# Fitting a Minibinder to a CBS Domain Protein

An arginine on a loop, long, flexible and positively charged, stands out on our target, a CBS domain-containing protein from Actinomycetota.

Target sequence: MPFMLAAMATLGEVMTKDVLSVEPSDTIGEAAEKMTSHGVGAVVVSDFGRMIGIFTERDLMRAVAGRVHSSEARVREWMTPDPVTMTEDASVEEAGETMIERGFRHIPVVAGERAVGIVSIRDVAEWRLKER

Starting minibinder, 75 residues: DEILNVTITFEGKTYEITADAEEALEQLKELKEEIGSDEFTLEALDSVNAVAELVGSEEANKLLDDFAAVIIFGR

Backbone model:
Amino acid sequence: MPFMLAAMATLGEVMTKDVLSVEPSDTIGEAAEKMTSHGVGAVVVSDFGRMIGIFTERDLMRAVAGRVHSSEARVREWMTPDPVTMTEDASVEEAGETMIERGFRHIPVVAGERAVGIVSIRDVAEWRLKER
Amino acid sequence: DEILNVTITFEGKTYEITADAEEALEQLKELKEEIGSDEFTLEALDSVNAVAELVGSEEANKLLDDFAAVIIFGR
Repeated sequence: MPFMLAAMATLGEVMTKDVLSVEPSDTIGEAAEKMTSHGVGAVVVSDFGRMIGIFTERDLMRAVAGRVHSSEARVREWMTPDPVTMTEDASVEEAGETMIERGFRHIPVVAGERAVGIVSIRDVAEWRLKER
Repeated sequence: DEILNVTITFEGKTYEITADAEEALEQLKELKEEIGSDEFTLEALDSVNAVAELVGSEEANKLLDDFAAVIIFGR
């Protein structure tokens, strides 16, 4: 079936390759501004070039609900540490399954300890709809 | 803001929800039960995502995951 050969698209093919990052000591306000200005829902958190977390719009909303000062609260306090990751050769379908089952909406794509992309649930849905 | 304006399009029809976040969530749950898997659009997913972000509850996030699952896996 052509589906078995073609539908196994990889994360390397669909991921956002221009990975935006912040440092754990940055404020959540600075992270939010970066996300907004680049039109993305997540940034990786890197410490000395090594990815240690992900900070998402969901994390930001959680912090806002906690009534924190966005100009003072730090990314390391509100990020998702040690997120689930995948590699460029992982299937798009596997990533979608993982996000839905685990309740995550973004998965960093890594090469070793370095983030090389981010895939979102919206990216997976968009890919699926284009195939139909 | 306490009142949301959410627009969902499927089968060429446009549905507009004007309600507080919790009422909008209830209307979206009802809509999902009424429509089939092949009728969802990326715009619908974006609309549900916006509601889920504003509501922030586990129930709202589950609904978003359910909408995504329909689009991605047909379930």

All structures and binding outcomes here come from computation, not measurement. Each mutant is compared with the parent sequence, the best design up to that point, and substitutions always refer to the binder.

## 1. L42->I

Q: Is the L42->I mutant going to bind the target worse?

A: No, about equally, by prediction. The substitution moves a side-chain branch in binder helix 2. Neither version has a reliable placement on the target, so we learn little about this position. The parent sequence stays.

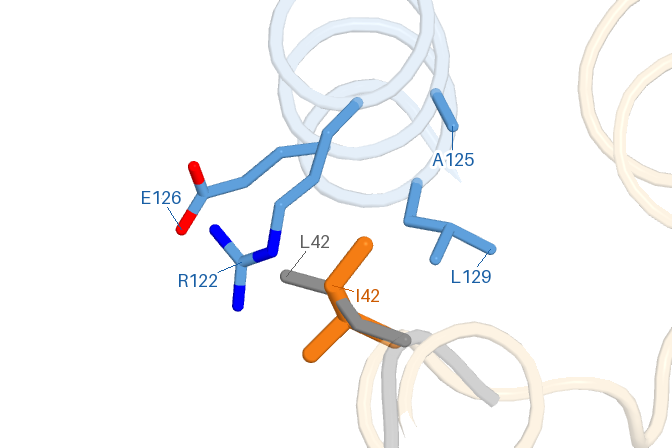
L42->I, with the old side chain gray, the new one orange, and target R122, A125, E126 and L129 blue. In every panel, a dashed line is a polar contact in that particular model; the description keeps to bonds found in a majority of the models.

## 2. E53->Y

Q: Can E53->Y be regarded as beneficial for engaging the target?

A: No, it is predicted to be inconsequential. Trading a negative charge in helix 2 for an aromatic ring leaves the binder without a clear docking position, and the tyrosine is dropped.

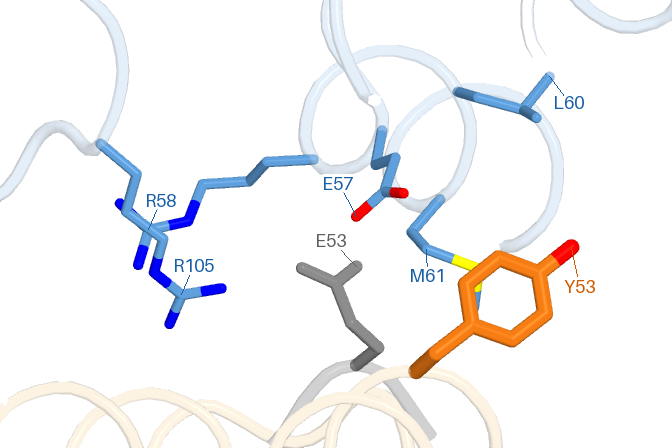
E53->Y with target E57, R58, M61 and R105.

## 3. E53->L

Q: Is binding preserved in the E53->L mutant?

A: Preserved and greatly improved, in the model. The binder now takes up a definite position, with its L53 against target E57, R58 and M61.

Leucine plausibly suits the methionine and the hydrocarbon stems of the two charged residues, whereas glutamate may be repelled by target E57. Tyrosine also removes the charge without helping, so size and shape seem to matter too. This mutant becomes the parent sequence.

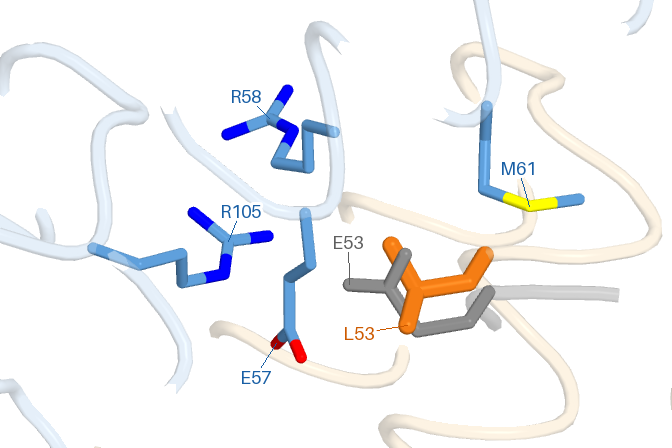
E53->L with target E57, R58, M61 and R105.

## 4. D46->W, N49->Y, I71->F

Q: What would you expect D46->W, N49->Y and I71->F together to do to binding strength?

A: Probably weaken it greatly, as the predicted complex loses its definition. In the parent sequence, binder D46 rests against target R122 and forms a salt bridge with it, while binder N49 hydrogen-bonds to target E57. Binder I71, in helix 3, meets target A125 and L129 and makes a backbone hydrogen bond with R132.

Three aromatic rings may disrupt the polar pairings and crowd the interface, though no single substitution can be blamed. None is kept.

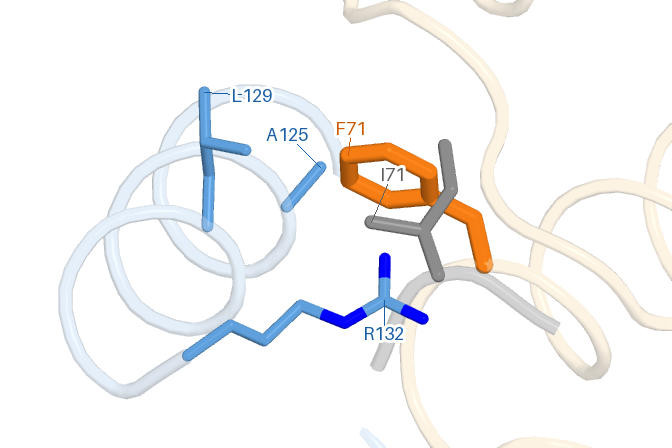
I71->F with target A125, L129 and R132.

## 5. E30->Q

Q: Does E30->Q do anything to binding at all?

A: Not really, it is computed to be neutral. This helix 1 position has no lasting contact with the target as either acid or amide. Binder A69 gains a contact with target I100, to no evident benefit, and the parent sequence stands.

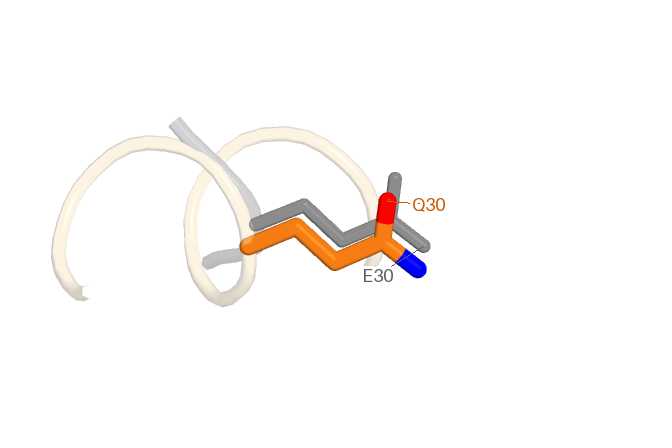
E30->Q, with no target residue near enough to draw.

## 6. A24->I, K29->E, A60->G

Q: Combining A24->I, K29->E and A60->G would impair recognition of the target. True?

A: Not true; predicted recognition improves. Binder positions 24 and 29 in helix 1 and 60 in helix 3 make no consistent target contact before or after. Elsewhere, binder L45 now leans on target R122, but the contacts do not reveal which substitution helps or why. All three enter the parent sequence.

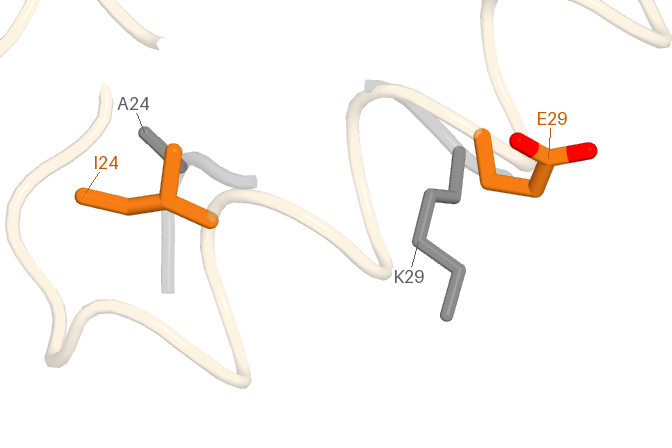
A24->I and K29->E, with no target residue within drawing range.

## 7. A68->R

Q: Is the A68->R mutant going to bind the target worse?

A: Yes, far worse, according to the prediction. Binder A68, in helix 3, sets its methyl group against target I121. Arginine probably brings too much length and charge to this nonpolar spot, and the binder no longer docks convincingly. Alanine stays.

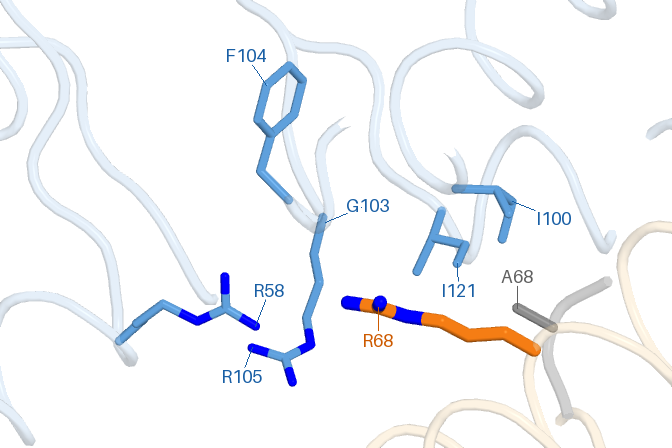
A68->R with target I100, F104, R105 and I121.

## 8. A68->S

Q: Can A68->S be regarded as beneficial for engaging the target?

A: No, it is predicted to be severely detrimental. Serine is nearly as small as alanine, yet the arrangement that brings binder position 68 against target I121 is again lost. Bulk alone cannot explain both results, which suggests that this contact needs to be nonpolar. The parent sequence is unchanged.

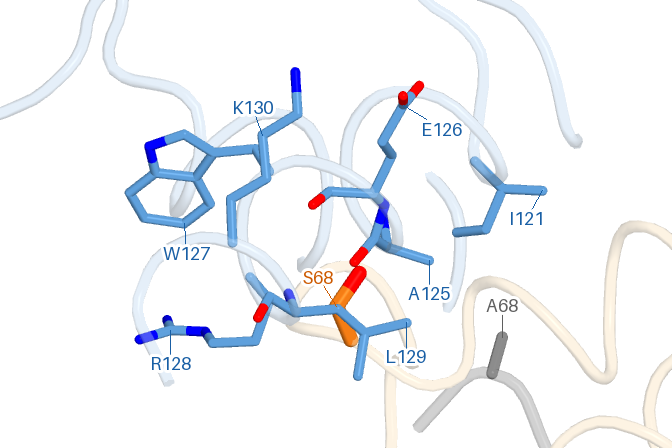
A68->S laid onto the parent sequence's pose, with target residues including I121, A125 and L129.

## 9. N61->W, L64->E, A68->Q

Q: Is binding preserved with N61->W, L64->E and A68->Q?

A: No, modelled binding is sharply reduced, and no dependable placement remains. In the parent sequence, three helix 3 residues engage the target's loop arginine, R105: N61 through a backbone hydrogen bond, L64 through packing and D65 through a salt bridge.

The mutant alters two of these and puts another polar residue opposite target I121. Given the earlier results at position 68, glutamine might be enough to cause the loss, but its effect is not isolated. All three substitutions are discarded.

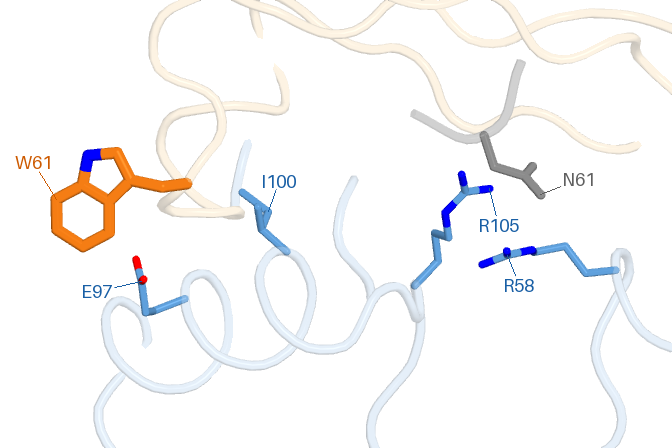
N61->W laid onto the parent sequence's pose, with target R58, E97, I100 and R105.

## 10. I72->R

Q: What would you expect I72->R to do to binding strength, if anything?

A: Probably weaken it, and the computed loss is large. Binder I72, in helix 3, nestles against target V124 and A125 and makes a backbone hydrogen bond with R128. With arginine, the docking becomes uncertain. A positive charge likely fits poorly on a hydrophobic patch beside another arginine, and isoleucine is retained.

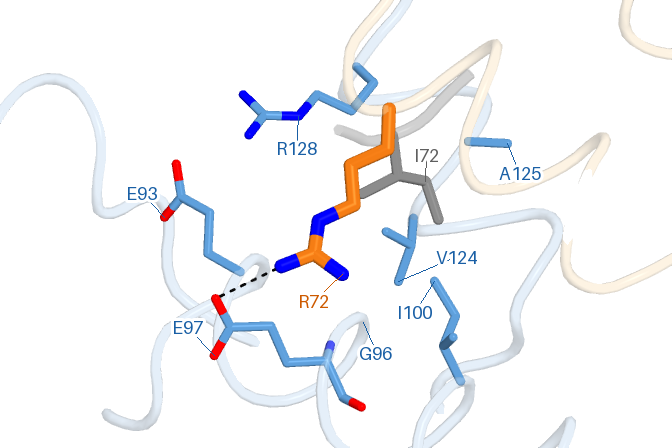
I72->R with target I100, V124, A125 and R128 among the residues drawn.

## 11. N61->H

Q: Does N61->H do anything to binding at all?

A: Not really, the prediction is neutral. Histidine keeps asparagine's backbone hydrogen bond with target R105, adds a further hydrogen bond to it and touches target R58. Extra contacts need not bring a net gain, perhaps because polar groups give up water to make them. The parent sequence keeps N61.

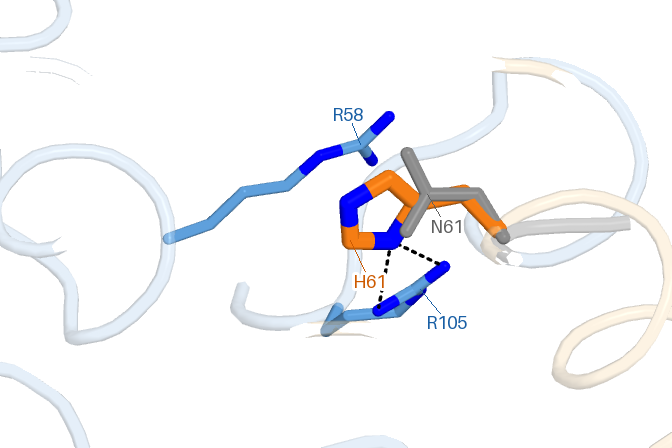
N61->H with target R58 and R105.

## 12. L42->I, D65->G, F73->I

Q: Combining L42->I, D65->G and F73->I would impair recognition of the target. True?

A: True, predicted recognition is badly impaired, leaving no well-defined complex. In the parent sequence, binder L42 lies across target R122, A125, E126 and L129. Binder D65 pairs with target R105, and binder F73 covers target G96, E97 and I100.

Glycine cannot form the salt bridge and may loosen helix 3, while the isoleucines reshape two packing surfaces. Their effects cannot be separated, and the neutral result for L42->I in a poorly docked binder does not clear it here. None is carried forward.

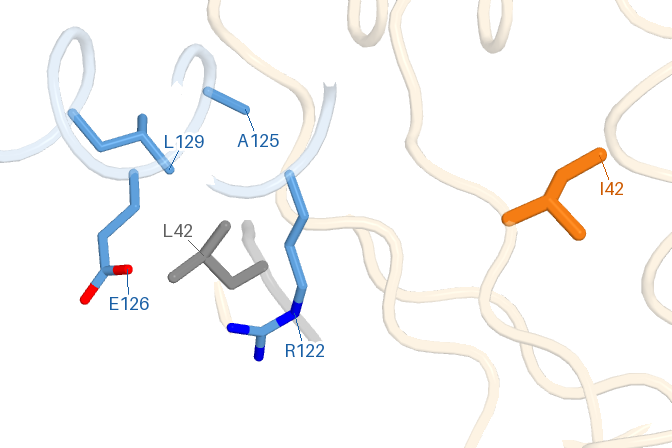
L42->I laid onto the parent sequence's pose, with target R122, A125, E126 and L129.

## 13. F73->Q

Q: Is the F73->Q mutant going to bind the target worse?

A: Yes, it is expected to bind worse. At this helix 3 position, glutamine still reaches target I100 but loses G96 and E97. Binder A69 and I72 pick up target I100 and G96 respectively, while binder L45 leaves target R122. A flat ring probably covers the helix surface around the target's glycine better than a flexible amide does. Phenylalanine stays.

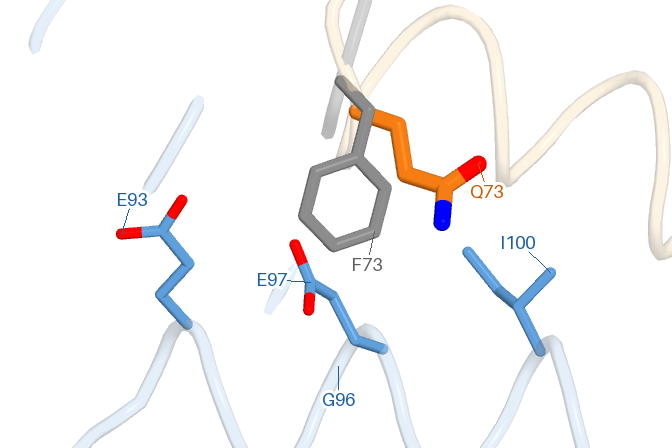
F73->Q with target E93, G96, E97 and I100.

## 14. I72->V

Q: Can I72->V be regarded as beneficial for engaging the target?

A: No, it is detrimental in the model. Valine preserves the contacts with target V124, A125 and R128 and even adds I100, so the contacts alone do not explain the decline. Being one carbon smaller, it may fill the space less snugly. The parent sequence retains I72.

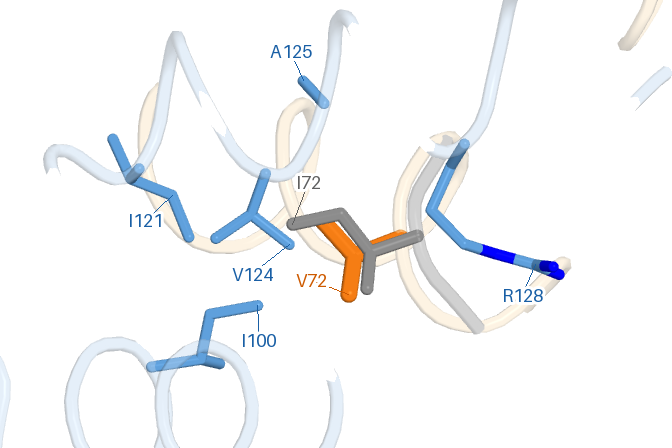
I72->V with target I100, I121, V124, A125 and R128.

## 15. D66->S

Q: Is binding preserved in the D66->S mutant?

A: Preserved and improved, by prediction. Neither residue at this helix 3 position holds a persistent target contact, so the cause is unclear. Removing a negative charge beside binder D65 might ease repulsion within the helix. Binder L45 loses its contact with target R122, suggesting that this contact is dispensable. The mutant becomes the parent sequence.

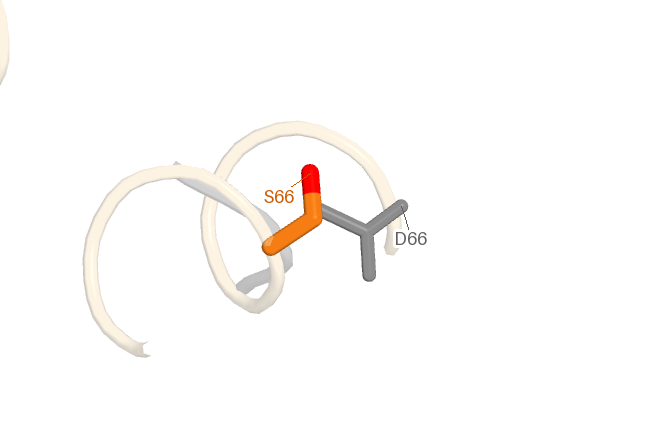
D66->S, with no target residue close enough to show.

## 16. V70->A

Q: What would you expect V70->A to do to binding strength, if anything?

A: Probably nothing, as computed binding is about the same. Binder V70, in helix 3, only grazes target R132, and alanine makes no regular contact, so there seems little to lose. The substitution is not adopted.

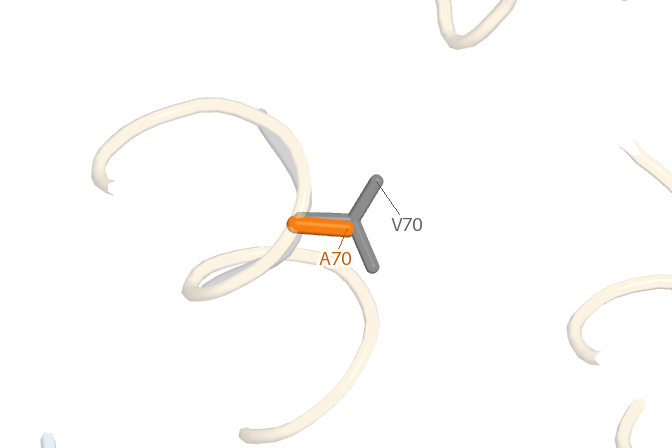
V70->A, with no target residue near enough to appear.

## What this target wants

The best design is mutant 15, which carries A24->I, K29->E, E53->L, A60->G and D66->S. It is predicted to bind far better than the starting design, with a confidently modelled interface.

Final sequence: DEILNVTITFEGKTYEITADAEEILEQLEELKEEIGSDEFTLEALDSVNAVALLVGSEEGNKLLDSFAAVIIFGR

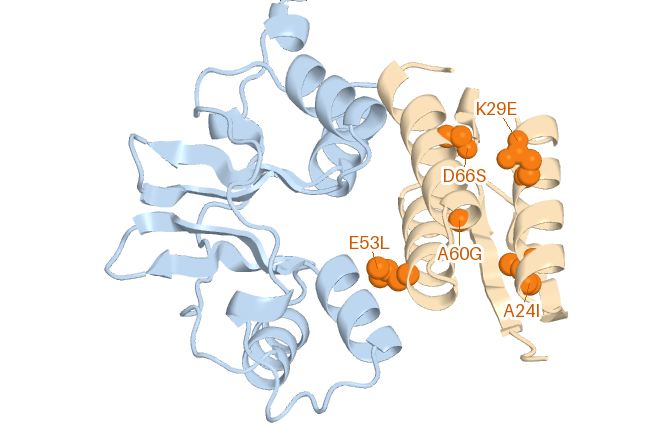
The final complex, with the target pale blue, the binder pale orange and side chains that differ from the start as orange spheres.

The predictions favor closely fitted hydrophobic side chains on binder helices 2 and 3. The clearest gain comes from leucine at 53, against target E57, R58 and M61. They also favor small, nonpolar alanine at 68 against target I121, isoleucine at 72 against target I121, V124 and A125, and phenylalanine at 73 over target G96, E97 and I100.

Binder L42, L64 and I71 extend this packing. Acidic binder D46 and D65 pair with target R122 and R105, and binder N49 hydrogen-bonds to target E57. These look worth keeping, although in a docked binder they are changed only in groups. Binder position 61 accepts asparagine or histidine beside target R105.

The predictions argue against polar residues at binder positions 68 and 73, a charged or smaller side chain at 72, and replacing several interface residues at once. Positions away from the target also deserve a try, since they can improve predicted binding without making contacts of their own.